# Designing a minibinder for a peptide ABC transporter substrate-binding protein

The target was a peptide ABC transporter substrate-binding protein from Bacillales, or possibly one domain of it.

Target sequence: MGFAKKYYFVLLLISLLFTACNQEQHTNGDLGSVYFNALDSIMVKDEALNSEMRFIALDLTIVKELSENDKKEIKLFLKDKYGVDVIEATLKKLKHKGMYNTKTMVLHGVLLKLEKAKFISNNKAFEFEGSKYRAGNGAVGVKGKLLYRDGKWQPFEIQEIWVS

Starting minibinder: GRDRDREEERAIRVRSDGKTYVFRQHADVDEETGAINWRMFIPPDALPLSPAAKERARREGEAEIRRALQ

Co-folded model of the target and the binder:
Amino acid sequence: MGFAKKYYFVLLLISLLFTACNQEQHTNGDLGSVYFNALDSIMVKDEALNSEMRFIALDLTIVKELSENDKKEIKLFLKDKYGVDVIEATLKKLKHKGMYNTKTMVLHGVLLKLEKAKFISNNKAFEFEGSKYRAGNGAVGVKGKLLYRDGKWQPFEIQEIWVS
Amino acid sequence: GRDRDREEERAIRVRSDGKTYVFRQHADVDEETGAINWRMFIPPDALPLSPAAKERARREGEAEIRRALQ
Repeated sequence: MGFAKKYYFVLLLISLLFTACNQEQHTNGDLGSVYFNALDSIMVKDEALNSEMRFIALDLTIVKELSENDKKEIKLFLKDKYGVDVIEATLKKLKHKGMYNTKTMVLHGVLLKLEKAKFISNNKAFEFEGSKYRAGNGAVGVKGKLLYRDGKWQPFEIQEIWVS
Repeated sequence: GRDRDREEERAIRVRSDGKTYVFRQHADVDEETGAINWRMFIPPDALPLSPAAKERARREGEAEIRRALQ
């Protein structure tokens, strides 16, 4: 009884953790989930740019609505999917940290930048524009929408609008 | 300032299957980093063009801008 009862308790706790992780499927108002899906829609464009990346940097300077908790959630989702460190930085900050050389125009990670982000259609759609930068000759501009369907923010009409 | 207008753009025309596509190749200097931002804007009707056709347009536009910057 002692070992069997202890294992049931541990299994129950593990089940609760899995349920909590699954319950992070977010409602219409979860900003971390919305912004993760927008940023990931950019990440999946031109996936060759992701090759051997050492980090993902996020330039969210135009986005004022994200709390620190929202940003932590976004970073966690991206780290979980891509297996690299996720930091908040502009290209200028990356240059100052010695992570970007302006003469070679090479970054050993990717920089995701949002340039437009807003809810539309009574908060049932989210419109965004942004970019992924790896190098001066390795960057892509993206626009698109997310639609809230079946408890999830799903990509819609994701389009490359420029290449470097 | 003389350098505030270091911005160039060219229209590159590509003909394919009897249709002309116009790409805008753009370059500017990012004042925060000193890097040159090259961007070729892709009109939606040109998205089906082959990667080779788009890359040729990009190279042609870059060459035109580099000559203008001499």

All structures and binding changes described here were predicted by computation, and none was observed experimentally.

## The binder's helix and third strand

The first design changed the starting binder, the initial parent, by E60Q, at a helical residue with no steady target contact. Predicted binding stayed about level. Q60 made no steady contact either, which suggested that this charge mattered little. The parent was kept.

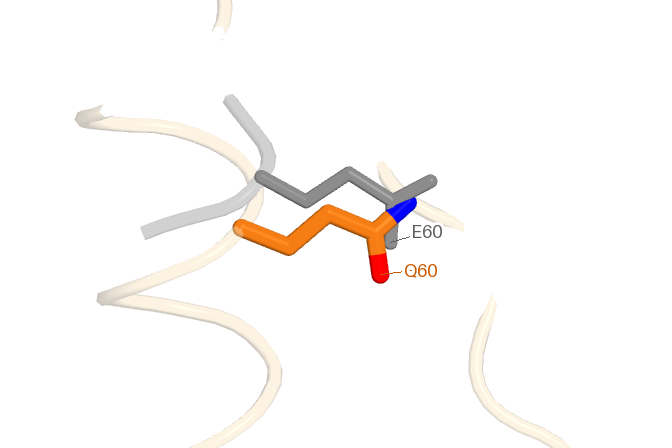
E60Q, with no target residue near enough to draw; close-ups show old side chains in gray, new ones in orange and target residues in blue. These views use one predicted model apiece and draw its polar contacts as dashes; the description keeps to bonds found in a majority of the models.

In R39W/F41R/K54R, the binder's R39 and F41, on its third strand, had both rested against target W162, while helical K54 had no steady partner. Given these changes, the binder was expected to bind far worse. It could not be placed on the target with confidence. Altering both partners of W162 was a plausible cause, though no single change could be blamed from this design alone.

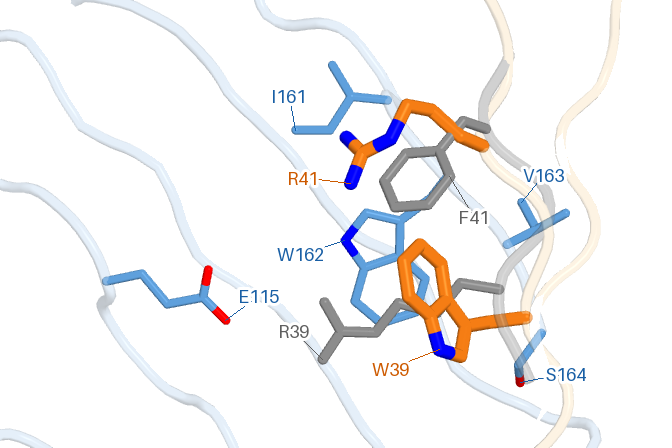
R39W and F41R near target E115 and I161 to S164.

F41W/I42E/R58K also involved two partners of target W162, binder F41 and I42. The backbone of I42, a loop residue, also hydrogen-bonded to that of target I161, and the binder's helical R58 touched target S164. Checked in silico, the combination looked like a large downgrade. No reliable complex emerged. Placing a charged glutamate against a tryptophan face may have been costly, but its effect was not isolated.

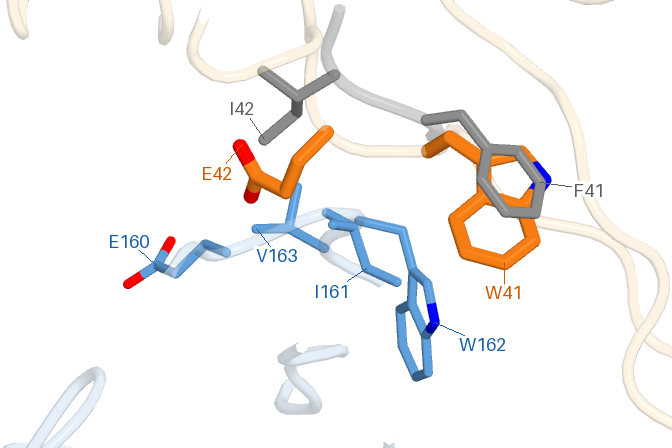
F41W and I42E, laid onto the parent's pose, near target E160 to V163.

R39W/M40F/F41L replaced three consecutive strand residues. Between the two partners of target W162, binder M40 lay against target V163 and shared a backbone hydrogen bond with it. The variant was predicted to bind less strongly, and its position on the target was uncertain. Strands pair only at close range, so two new rings may have hindered the approach.

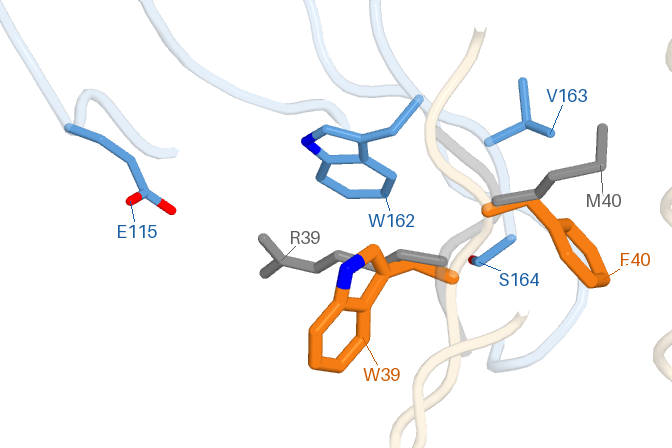
M40F and R39W near target E115 and W162 to S164.

I36F/M40E changed binder I36, which only grazed target M105, and M40, the partner of target V163. The sequence containing this pair was modelled to bind far more loosely, with no dependable placement. Glutamate could still form the backbone bond in principle, but its carboxylate would be a poor neighbor for valine. The larger ring at 36 may also have contributed.

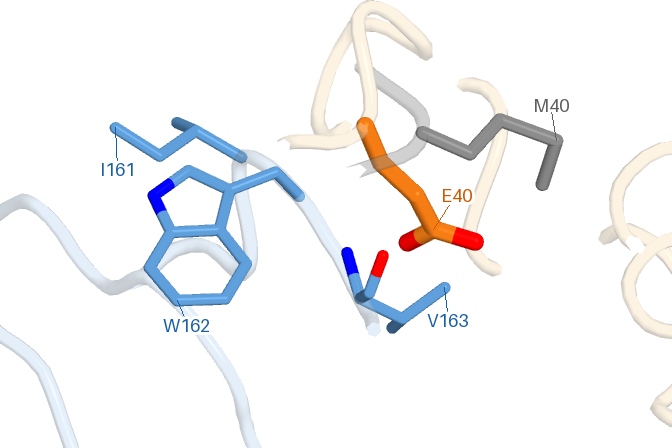
M40E, laid onto the parent's pose, near target I161, W162 and V163.

R39W on its own replaced the binder arginine lying against target W162. Predicted binding dropped sharply, and the complex could no longer be modelled confidently. This change was therefore damaging by itself and may have contributed to both earlier losses that included it. Arginine can bend along an aromatic face, whereas a rigid indole perhaps could not fit there.

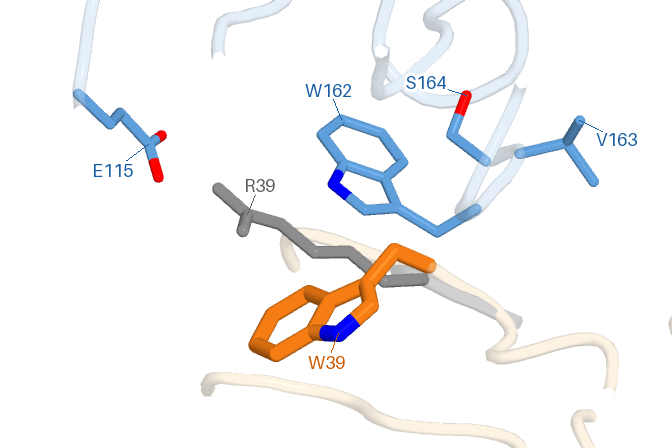
R39W, laid onto the parent's pose, near target E115 and W162 to S164.

## The loops and strand along the contact surface

E32Y/R58V changed binder E32, a loop residue touching target K92, and R58, which touched target S164. With this pair, the binder was expected to bind worse. No trustworthy arrangement was found. Tyrosine removed a negative charge beside a lysine, and valine was shorter than arginine and less suited to a helix, so either could have been responsible.

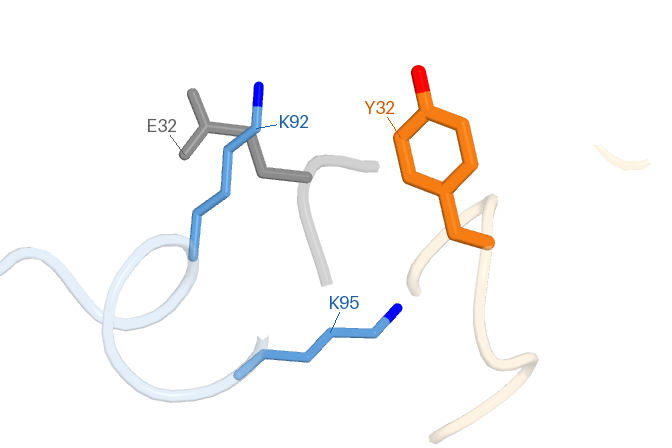
E32Y, laid onto the parent's pose, near target K92 and K95.

In A35P/I42Q, binder A35 had nestled against target Y100 and M105, while I42 had met target I161 and W162. The computed result was a large downgrade, without a well-defined complex. Proline lacks a backbone NH and can distort a strand, and glutamine made a hydrophobic contact more polar. The two effects could not be separated.

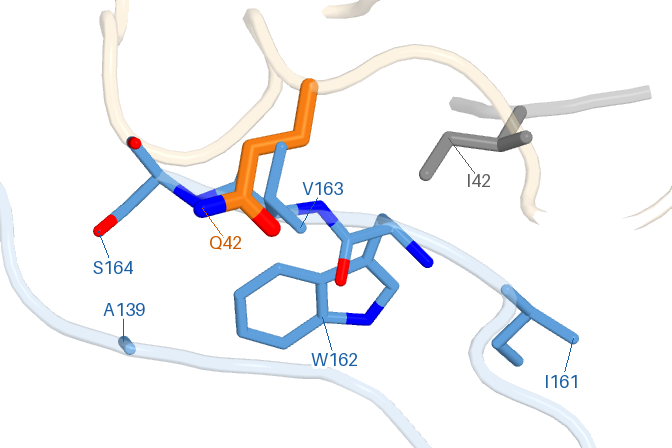
I42Q, laid onto the parent's pose, near target A139 and I161 to S164.

R39F was another single change to the binder arginine beside target W162. This variant was predicted to bind far less strongly, and its placement was unreliable. Together with R39W, it suggested that a rigid aromatic side chain fitted poorly here, even though aromatic rings often pair well.

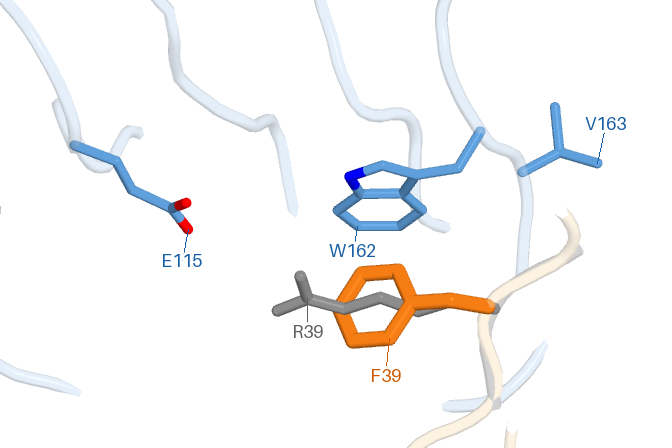
R39F, laid onto the parent's pose, near target E115, W162 and V163.

E32D/R39W shortened the binder's acidic partner of target K92 and again replaced the arginine at target W162. This sequence was modelled to bind far more loosely and had no convincing position. Because R39W alone had caused a large loss, little could be learned about D32. The starting binder remained the parent.

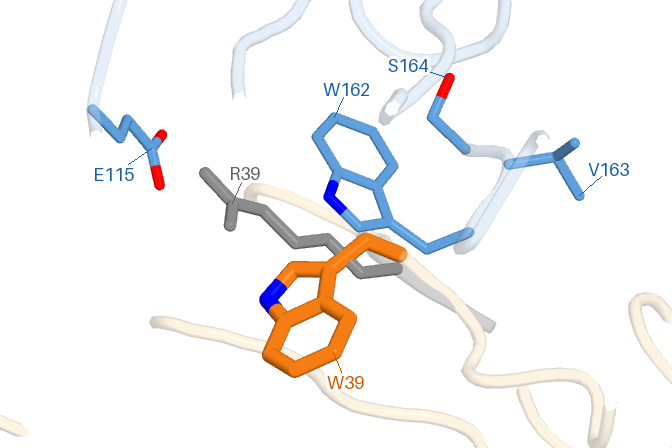
R39W, laid onto the parent's pose, near target E115 and W162 to S164.

## The edges of the interface

Q25I/L47E changed binder Q25, on the second strand with no steady target contact, and L47, a loop residue that brushed target Q159 and E160. Predicted binding rose, and this design became the parent.

Neither new residue touched the target steadily. The binder's E32 and T33 also lost their packing against target K92, and T33 lost that against L91, so the contacts did not explain the gain. Isoleucine may have favored the strand, or glutamate may have suited an exposed loop.

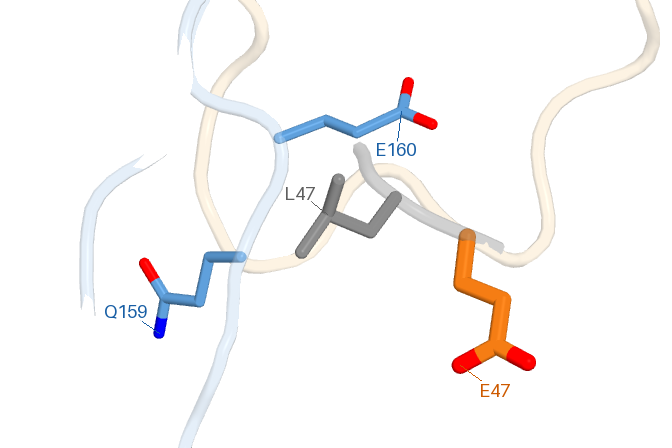
L47E near target Q159 and E160.

## The binder's strands and adjoining loops

R39M/F41W/I42F replaced three binder residues that all touched target W162. Given these changes, the binder was expected to bind worse than its new parent.

M39 and W41 still lay against target W162. F42 kept the backbone bond to target I161 but leaned on E160 and V163 instead of W162. Binder I36 and W38 gained backbone hydrogen bonds to target N137, and K54 gained a salt bridge to target E160. These additions did not bring an improvement, perhaps because the larger rings fitted less comfortably. The parent was kept.

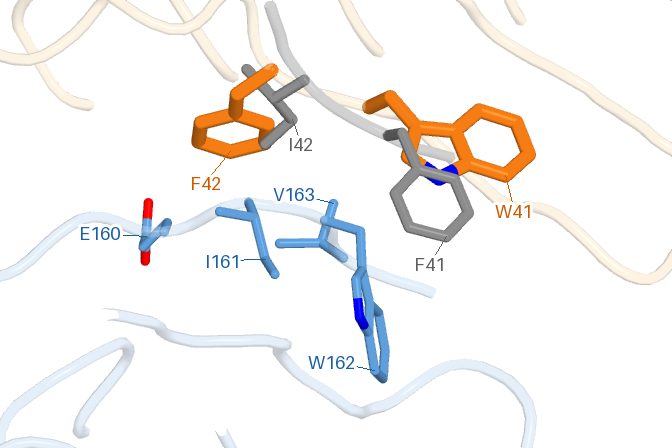
I42F and F41W near target E160 to V163.

D30E lengthened an acidic residue on the binder's second strand that formed a salt bridge with target K95. In silico, it looked like a wash. E30 kept the bridge, presumably because the flexible lysine could reach either carboxylate. The change was not carried forward.

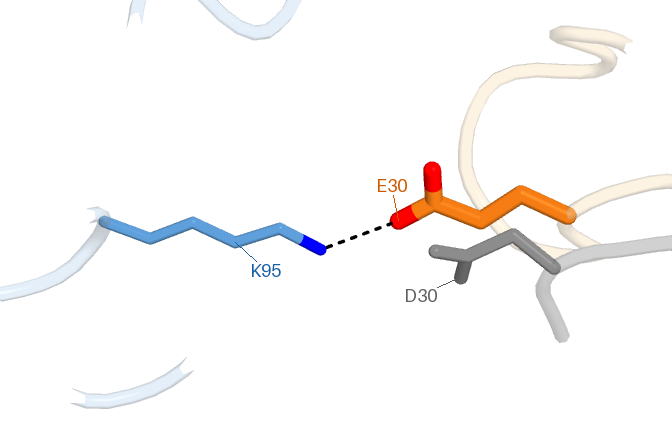
D30E near target K95.

T33S/R39N/F41L changed binder T33, which in this parent touched target T102, and R39 and F41, both on target W162. The variant was predicted to bind far more strongly and became the parent.

The binder shifted on the target. S33 lay against target L91 and K92, with a backbone hydrogen bond to K95. N39 still touched target W162, while L41 only skimmed I161 and W162. Binder E32, A35 and W38 gained contacts with target K92, Y100 and M105, respectively. Smaller side chains may have let the strand settle into a better position, although no one change could be credited.

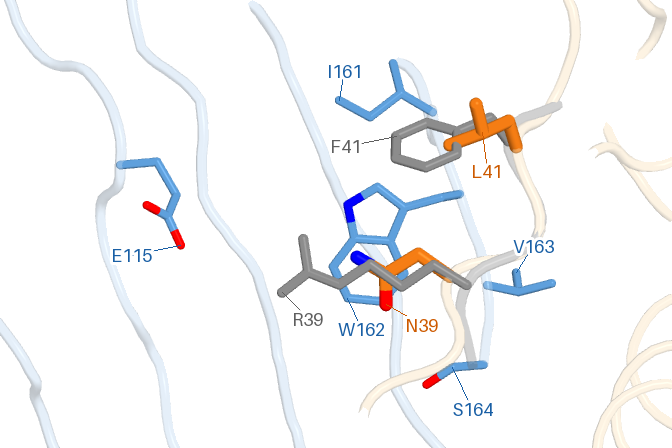
R39N and F41L near target E115 and I161 to S164.

S33T restored threonine where the binder's serine met target L91, K92 and K95. The resulting sequence was computed to bind more tightly and became the parent. T33 had the same partners and the same backbone bond. Its extra methyl group may have filled space beside target L91 or steadied the loop. The result also suggested that the preceding gain owed more to R39N/F41L than to the serine.

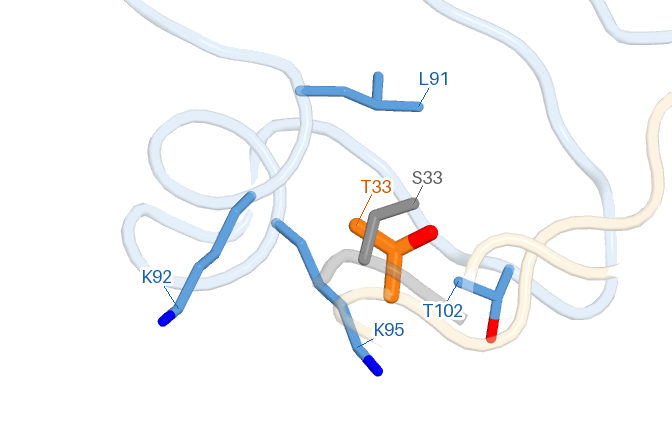
S33T near target L91, K92, K95 and T102.

## The helix and its neighboring contacts

E32N/I36Q/R58Y changed binder E32, against target K92, I36, barely reaching target M105, and R58. In this parent, R58 formed a salt bridge with target D46, lay against N137, G138 and S164, and hydrogen-bonded to the backbones of A139 and S164. Predicted binding dropped steeply, leaving no reliable complex. Tyrosine could not supply arginine's charge or its several hydrogen-bond donors, a plausible cause alongside the other two changes.

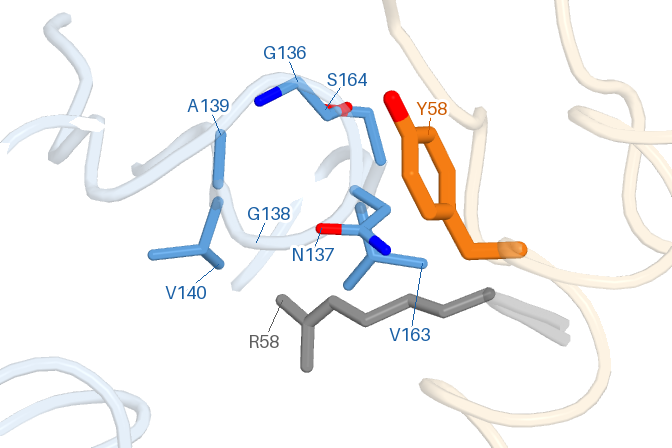
R58Y, laid onto the parent's pose, near target G136 to V140, V163 and S164.

In M40E/K54R/E62R, binder M40 had paired with the backbone of target V163 and touched V163 and S164. Binder K54 had bridged to target D46 and E160 and also touched V163, while E62 had hydrogen-bonded to target N137. With these changes, the binder was expected to bind far worse, and its position was unresolved. Glutamate again replaced a nonpolar partner of V163, though the altered shape at 54 or reversed charge at 62 could also have mattered.

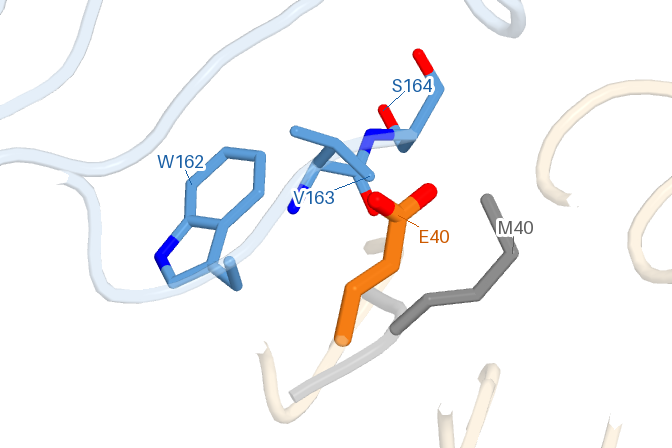
M40E, laid onto the parent's pose, near target W162, V163 and S164.

T33Y/I42W enlarged two binder loop residues. T33 had met target L91, K92 and K95, and I42 had lain along target E160 to W162, bonded to the backbone of I161. Computationally, the pair looked like a large downgrade, with no credible placement. Either ring may have crowded a site that suited a compact side chain. The parent was kept.

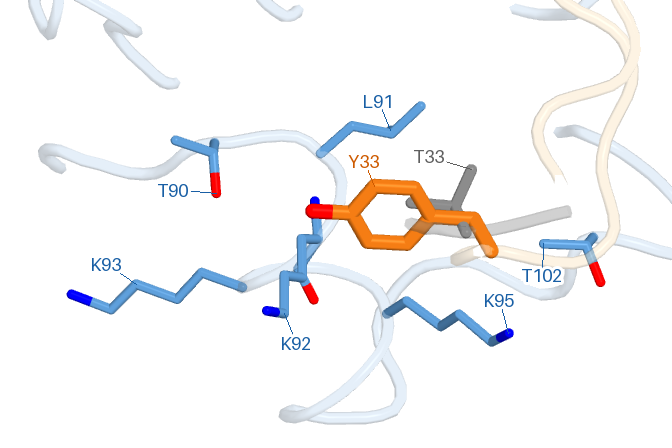
T33Y, laid onto the parent's pose, near target T90 to K93, K95 and T102.

## The resulting complex

The best design was the one produced by S33T, which differed from the start by Q25I/R39N/F41L/L47E. It was predicted to bind far better than the starting binder, through a confidently modelled interface.

Final minibinder: GRDRDREEERAIRVRSDGKTYVFRIHADVDEETGAINWNMLIPPDAEPLSPAAKERARREGEAEIRRALQ

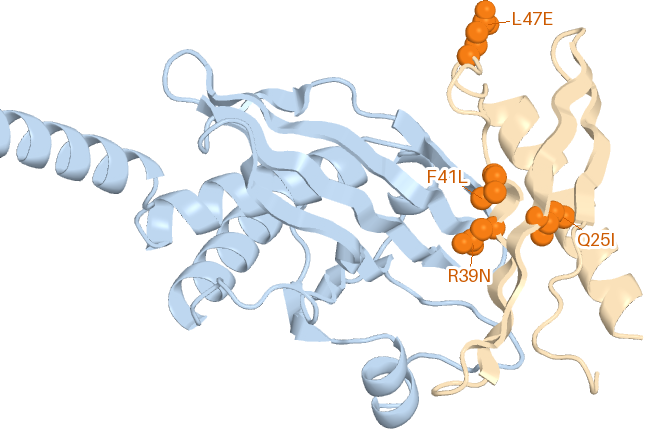
The final complex, with the target in pale blue, the binder in pale orange and side chains that differ from the start as orange spheres.

## What the target wants from a binder

The predictions favored a binder that paired with the target's I161 to V163 strand through the backbones of M40 and I42, keeping both side chains nonpolar and moderate in size. Around target W162, they favored compact N39 and L41 together. Tryptophan or phenylalanine at 39 was the clearest thing to avoid, since each caused a large predicted loss alone. Glutamate at 40 and polar or aromatic replacements at 42 also accompanied losses, though only in combinations.

At the target's L91, K92 and K95, the predictions preferred binder T33 to serine, with acidic E32 alongside. The best model placed small A35 against target Y100 and broad W38 against M105, G136 and N137. On the binder's helix, it used positive K54 and R58 to meet target D46, with K54 also reaching E160, while R58 and E62 supplied hydrogen bonds to target A139, S164 and N137. The predictions favored keeping these polar residues and avoiding extra bulk along the paired strand and its loops.